# Fitting an antibody Fv to a Marinomonas phage tail assembly protein

A protein surface that mixes charged side chains, exposed backbone and small nonpolar patches poses a problem of compensation: a binder must match its shape while replacing the hydrogen bonds that buried groups once made with water. Here that surface belonged to a phage tail assembly protein from Marinomonas.

Target sequence: MSKELLKEKEVALSDGRIVKVRKPKLRDIRIHFSEPNLEERQIAIVGTLAQMTVDELDALDYDDFILLKDTAESFLSSTGAVA

Starting Fv: VH: EVKLEESGGGLVQPGGSLKLSCAASGFTFSDYGMSWVRQTPDKRLELVAATYGGSSTTYYPDSVKGRFTISRDRAKNTLYLQMSSLKSEDTAMYYCTRAEGQNPNVFEYWGQGTLVTVSA VL: DIVMTQSQKFMSTSVGDRVTVTCKASQNIYLFLAWYQQKPGQSPKGLIYSASLRFSGVPDRFIGSGSGTDFTLTISNVQSGDLAEYFCQQHYTWPLTFGAGTKLELK

Predicted starting complex, target first:
């Protein structure tokens, strides 16, 4: 398998949608550091990576939002090694 | 090749109705968000209707809510805009657009447009 | 509604130059910014989304940058075919809104 297959992951939401979540670059995360509200920061990061508006994210079942968030975090499984 | 071809524009009197069509090809029609975006004579762009890929969820701005209806015919790969209670400010070039993915929040491909003129 | 401001209506440039088009949002929109190109007599086409990601087939001389409220589209090595109007659009929240456009002209 090539490295390119890890640049995005597909997520099946409970309503049948297939959402692509792209691998984050540092910029996708770092620009949100000025947002002190953790939930708002997480929403903006997930929206950036999944190409969803904040209105669309707010309308998700919470389990679906968590699935998107966990998918985004799965690209960062080795981030503790970089501390 | 992604192709979007609008039709159904024309001259209509205030209060009238018109149905626009957009024939789509070159992609899996139901997988993509699609929208109607209009360009008024002063070149300003405005989204007037959007529909999601993979669902029947729609969005309308307040300026057209209750007057415009977006729909898909998946068998014909055709997007529609039903317009009613037309006003002079609805005069514009109407573009059919396809998003980058299932959510209709960016407009990657645009058709050639169809002109709607609302004049007494 | 989020107001998108393109303060320059017209910009002049020469073939081979580097030109920067600006766009300002009335509130923080993070990276949720797209750019479109409309050549004279043609429909718009997508250039950039998420502030810096190029749509498929867009040449790499089109460079999107910025975050928060201040965004730029930089066109390096301007070509005669780049004579067009450029619009920004926020995709952060509904209603999705556009800037009024910046028209790029050759000297």
């Amino acid at each position: 398998m090539s490295k390119e297959l890890l640049k995005e992951k597909e997520v099946a939401l409970s309503d049948g949608r297939i959402v692509k979540v792209r691998k984050p670059k540092l910029r996708d995360i770092r620009i949100h550091f000025s947002e002190p509200n953790l939930e708002e920061r997480q929403i903006a990061i997930v929206g950036t990576l999944a190409q969803m508006t904040v209105d669309e994210l707010d309308a998700l079942d919470y389990d679906d939002f968590i699935l998107l968030k966990d998918t985004a975090e799965s690209f960062l499984s080795s981030t503790g090694a970089v501390a | 090749e992604v192709k979007l071809e609008e039709s159904g524009g024309g001259l209509v009197q205030p209060g009238g109705s018109l149905k626009l069509s957009c024939a789509a090809s070159g992609f899996t029609f139901s997988d993509y968000g699609m929208s109607w975006v209009r360009q008024t004579p002063d070149k300003r762009l405005e989204l007037v209707a959007a529909t999601y890929g993979g669902s029947s969820t729609t969005y309308y701005p307040d300026s057209v809510k209750g007057r415009f209806t977006i729909s898909r015919d998946r068998a014909k790969n055709t997007l529609y805009l039903q317009m009613s209670s037309l006003k002079s400010e609805d005069t514009a070039m109407y573009y059919c657009t396809r998003a980058e993915g299932q959510n209709p929040n960016v407009f990657e491909y645009w058709g050639q447009g169809t002109l709607v003129t609302v004049s007494a | 509604d989020i107001v998108m401001t393109q303060s320059q209506k017209f910009m002049s440039t020469s073939v081979g130059d580097r030109v920067t088009v600006t766009c300002k949002a009335s509130q923080n929109i993070y990276l949720f910014l797209a750019w479109y190109q409309q050549k004279p007599g043609q429909s718009p086409k997508g250039l950039i989304y998420s502030a810096s990601l190029r749509f498929s087939g867009v040449p790499d001389r089109f460079i999107g940058s910025g975050s928060g409220t201040d965004f730029t589209l930089t066109i390096s090595n301007v070509q005669s075919g780049d004579l067009a109007e450029y619009f920004c659009q926020q995709h952060y929240t509904w209603p999705l809104t556009f800037g009024a456009g910046t028209k790029l002209e050759l000297k």

All structures and binding effects were predicted by computation, and none was measured experimentally. HC and LC mark the binder's heavy and light chains, each numbered sequentially rather than by an antibody convention. Each variant was compared with the parent sequence, meaning the best design up to that point.

## 1. HC G53W

The predicted effect of HC G53W, in CDR-H2, was negative. The swap replaced flexible glycine with a bulky indole, but neither design settled into a reliable binding geometry, so contacts could not explain the result.

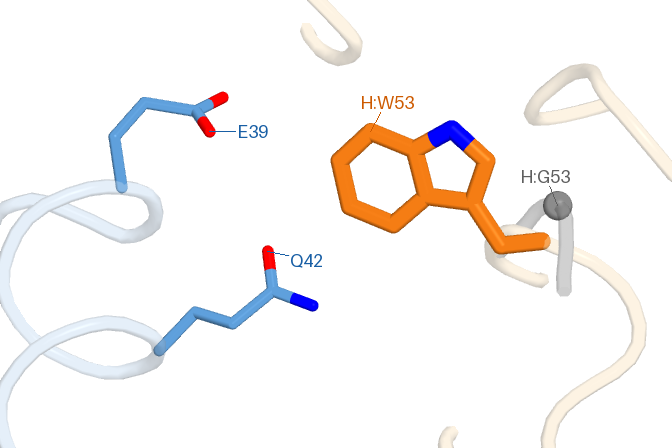
HC G53W near target E39 and Q42, with the old binder overlaid on the new pose, the old side chain gray, the new one orange and target residues blue. In every panel, a dashed line is a polar contact in that particular model; the text goes by what most predictions agree on, which may be fewer bonds.

## 2. LC L31I

Computed binding went down with LC L31I in CDR-L1. Isoleucine kept the hydrocarbon character while moving the branch closer to the backbone. The Fv's placement remained uncertain, leaving the cause unresolved.

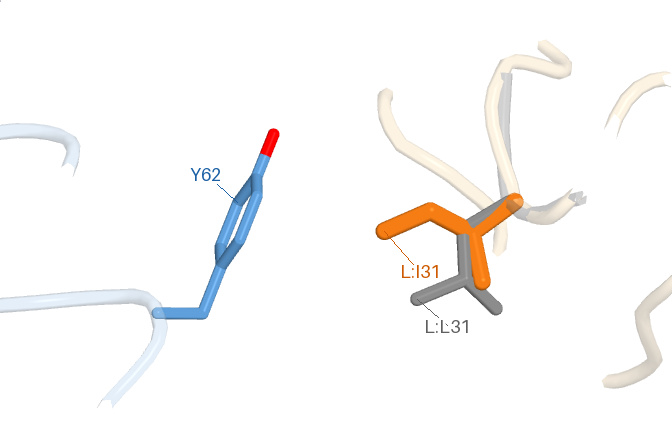
LC L31I near target Y62, with the old binder overlaid on the new pose.

## 3. LC L53A

LC L53A, which trimmed a CDR-L2 side chain to a methyl group, was expected to reduce affinity. Again there was no dependable interface to interpret, and the starting design remained the parent sequence.

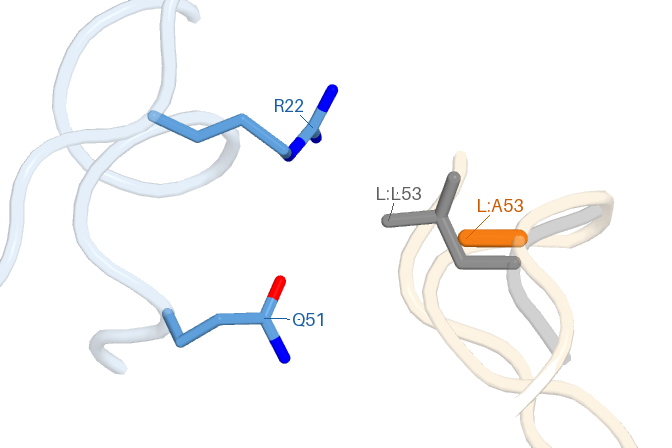
LC L53A with target R22 and Q51.

## 4. LC S50Q

Predicted affinity was far higher with LC S50Q in CDR-L2, and the swap was kept. The Fv now adopted a well-defined position. The glutamine hydrogen-bonded to target R22, Q51 and the backbone of T48, and also rested against T48. Its longer reach and its amide, both a donor and an acceptor, probably let it connect groups that serine could not span.

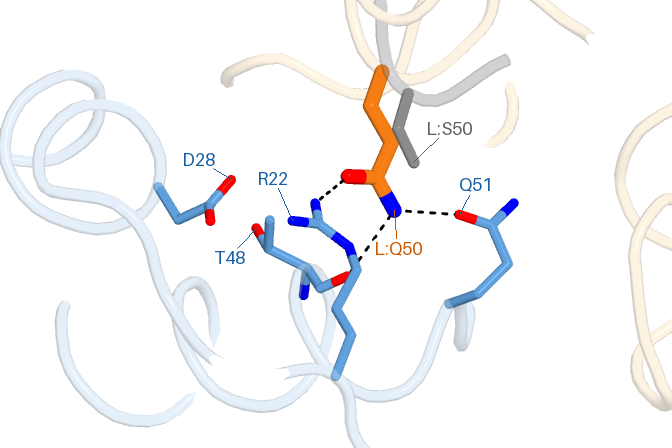
LC S50Q with target R22, D28, T48 and Q51.

## 5. LC L31N

LC L31N was predicted to be helpful and joined the parent sequence. Leucine had lain against target I31, H32 and T48. Asparagine preserved the packing with I31 and H32 while hydrogen-bonding to T48. A polar group of similar size apparently suited the neighbouring threonine better than hydrocarbon alone.

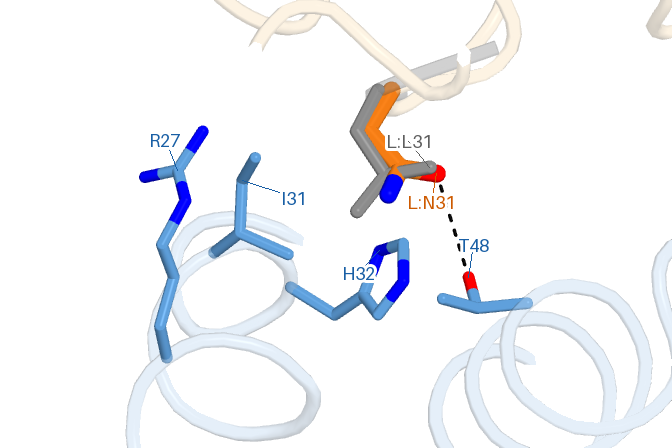
LC L31N with target R27, I31, H32 and T48.

## 6. HC Q102F

With HC Q102F in CDR-H3, computed binding went down sharply. Glutamine had hydrogen-bonded to the backbone of target I18, in a strand, whereas the variant could not be placed reliably. Phenylalanine's side chain cannot supply that bond, although its bulk may also have mattered.

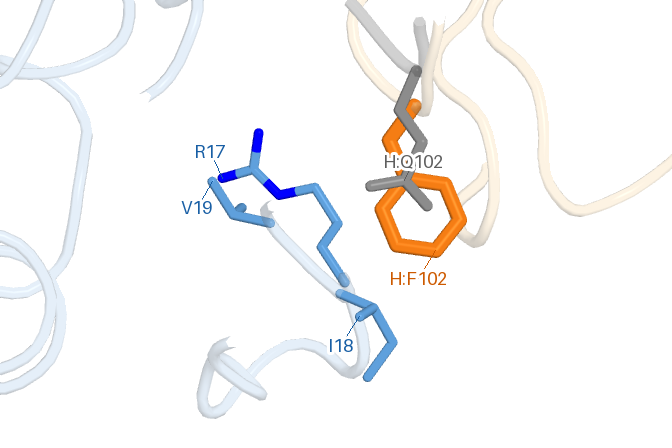
HC Q102F with target R17, I18 and V19.

## 7. HC N103R

The predicted effect of HC N103R, also in CDR-H3, was strongly negative. Asparagine had formed hydrogen bonds with the backbone of target A50 and Q51; with arginine, the binding geometry became uncertain. Backbone groups have little freedom to move toward a partner, so a long, charged replacement probably fitted them poorly.

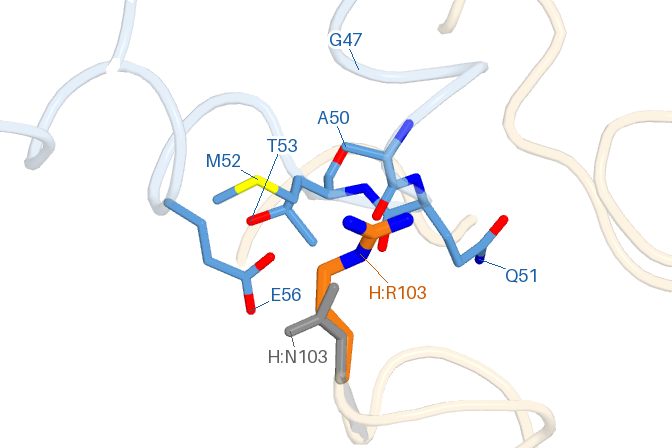
HC N103R overlaid on the earlier design's pose, with target G47, A50, Q51, M52, T53 and E56.

## 8. LC W94R

LC W94R in CDR-L3 was expected to enhance affinity and was carried forward. Tryptophan had hydrogen-bonded to target T53 and leaned against T53 and D55. Arginine gave up T53 but formed a salt bridge with target E56, retaining both the packing against D55 and the hydrogen bond from its own backbone to that residue. HC Q102 also gained contact with target V19 and K20. Positive charge plausibly complemented this acidic patch better than an indole did.

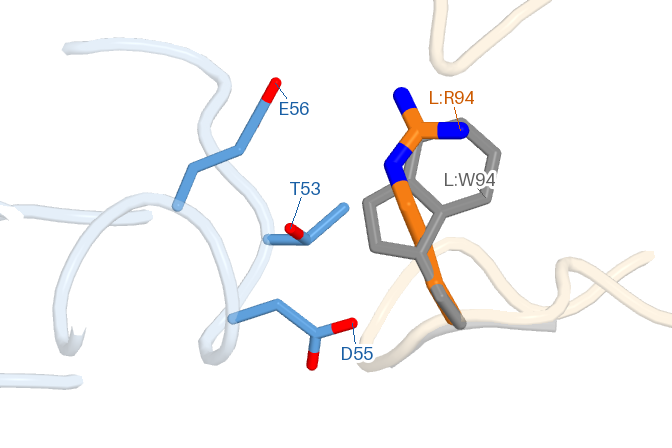
LC W94R with target T53, D55 and E56.

## 9. LC T93S

LC T93S in CDR-L3 was predicted to be harmless but offered no clear gain, so threonine stayed. Threonine had hydrogen-bonded to target D55, while serine only grazed T53, V54 and D55. A new hydrogen bond between HC N105 and target E56 may have compensated, or the original bond may have contributed little.

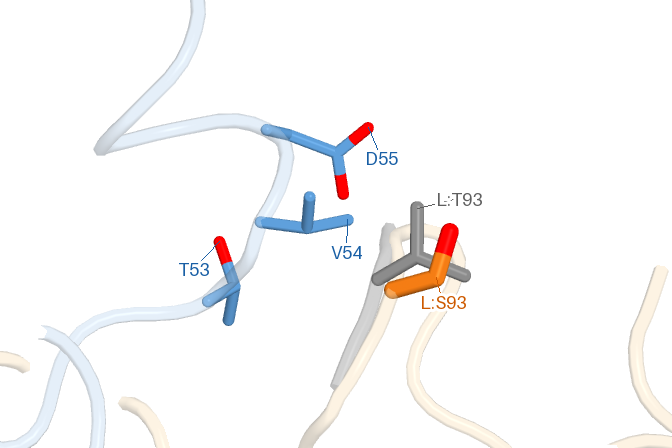
LC T93S with target T53, V54 and D55.

## 10. HC E100G

Predicted affinity was much lower after HC E100G in CDR-H3. Glutamate had rested against target Q51, and glycine made no lasting contact. Along the loop, HC Q102 lost target V19 and K20, and HC N103 lost its bond to the A50 backbone, although HC N103 and N105 gained bonds to target E56. These shifts suggested that glycine disturbed the loop's arrangement.

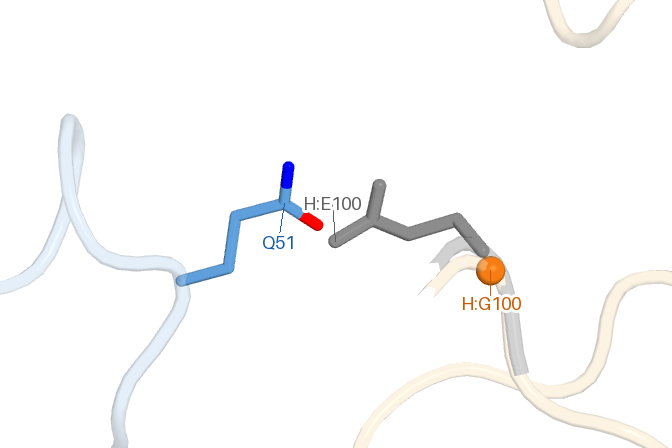
HC E100G with target Q51.

## 11. LC Q50S

The reversion LC Q50S was predicted to be harmful. Serine still hydrogen-bonded to target Q51 but lost R22 and T48, supporting the inference that glutamine's reach mattered. CDR-H3 contacts shifted too, with HC Q102 moving from target V19 and K20 to I18. Unlike the starting design, this variant held a defined position, perhaps through the other swaps acquired since.

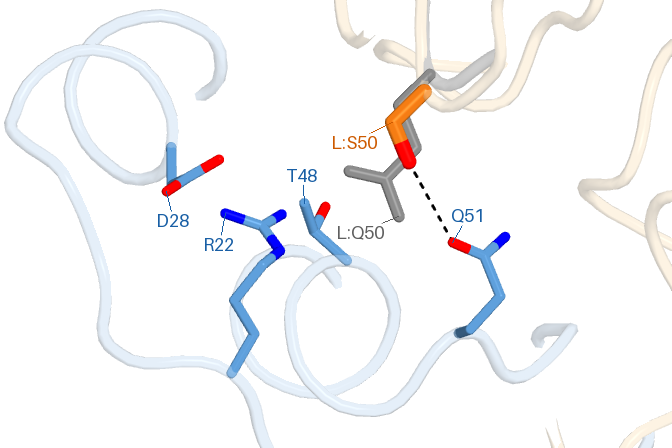
LC Q50S with target R22, D28, T48 and Q51.

## 12. LC F32I

LC F32I in CDR-L1 was expected to reduce affinity greatly. Phenylalanine had covered target G47 and T48, whereas isoleucine reached only T48. Among other shifts, HC Q102 lost target V19 and K20. Glycine leaves a helix's backbone exposed, and a flat ring probably fitted that surface better than a branched chain.

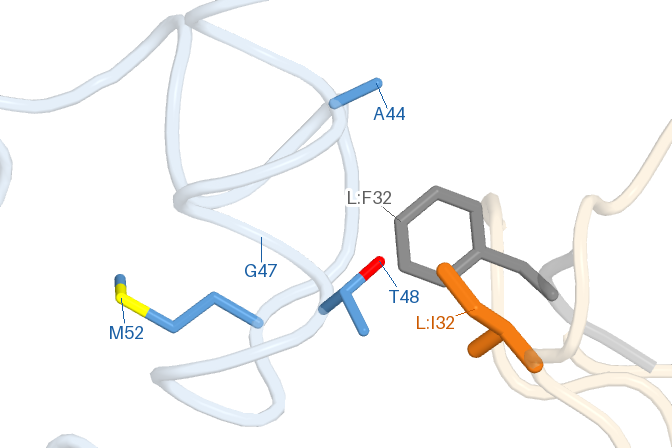
LC F32I with target A44, G47, T48 and M52.

## 13. LC Y30I

Computed binding went down with LC Y30I in CDR-L1. Tyrosine had lain across target H32, E35 and A44 and hydrogen-bonded to E35. Isoleucine touched only target I31 and H32, and neighbouring LC N31 lost its contact with H32. Both ring and hydroxyl may have contributed, but this swap removed them together.

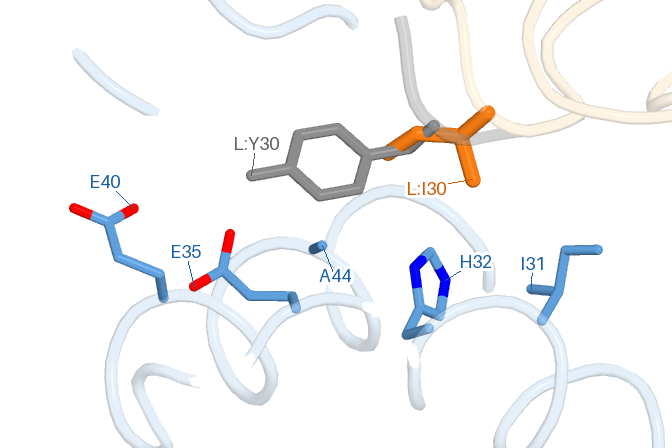
LC Y30I with target I31, H32, E35, E40 and A44.

## 14. HC N103D

HC N103D had a strongly negative predicted effect. Where asparagine had bonded to the backbone of target A50 and Q51, aspartate yielded no trustworthy complex. It has nearly the same shape but carries a charge and lacks the amide donor. Together with the arginine variant, this suggested a need for a compact, neutral hydrogen-bond donor.

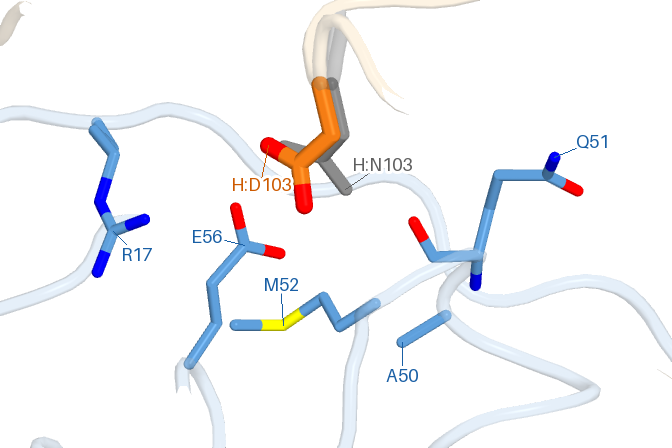
HC N103D with target R17, A50, Q51, M52 and E56.

## 15. LC F32H

Predicted affinity was lower with LC F32H, so phenylalanine was retained. Its packing against target G47 and T48 gave way to glancing contact with those residues and M52, and HC Q102 again lost target V19 and K20. The penalty was milder than with isoleucine, suggesting that a smaller, more polar ring was a partial substitute.

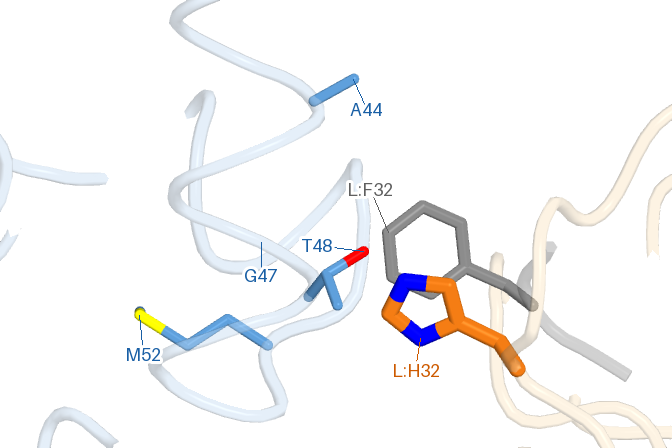
LC F32H with target A44, G47, T48 and M52.

## What the predictions favored

The best design combined LC S50Q, LC L31N and LC W94R, giving a confidently modelled interface and far higher predicted affinity than the start.

Final Fv: VH: EVKLEESGGGLVQPGGSLKLSCAASGFTFSDYGMSWVRQTPDKRLELVAATYGGSSTTYYPDSVKGRFTISRDRAKNTLYLQMSSLKSEDTAMYYCTRAEGQNPNVFEYWGQGTLVTVSA VL: DIVMTQSQKFMSTSVGDRVTVTCKASQNIYNFLAWYQQKPGQSPKGLIYQASLRFSGVPDRFIGSGSGTDFTLTISNVQSGDLAEYFCQQHYTRPLTFGAGTKLELK

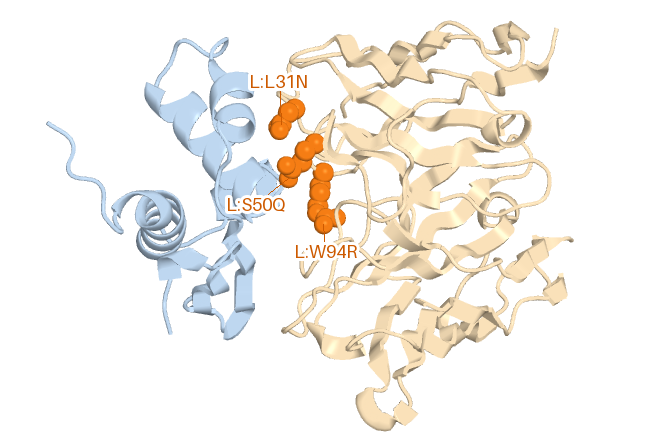
The whole final complex, with the target pale blue, the binder pale orange and the side chains from LC L31N, S50Q and W94R as orange spheres.

The predictions favored neutral amides at the polar contacts: LC Q50 spanning target R22, T48 and Q51, LC N31 beside T48, HC N103 at the backbone of A50 and Q51, and HC Q102 along the strand at V19 and K20. They favored aromatic side chains against the helices, with LC F32 over target G47 and T48 and LC Y30 across H32 and A44, reaching E35. A cation at LC 94 suited the acidic patch at target D55 and E56, while LC 93 tolerated either threonine or serine. HC Y52, HC N105, LC H91 and LC Y92 also formed hydrogen bonds to the target, but their importance was untested.

The changes to avoid, on these predictions, were charge at HC 103, phenylalanine at HC 102, glycine at HC 100, a shorter side chain at LC 50, isoleucine in place of either CDR-L1 aromatic, and a smaller polar ring at LC 32.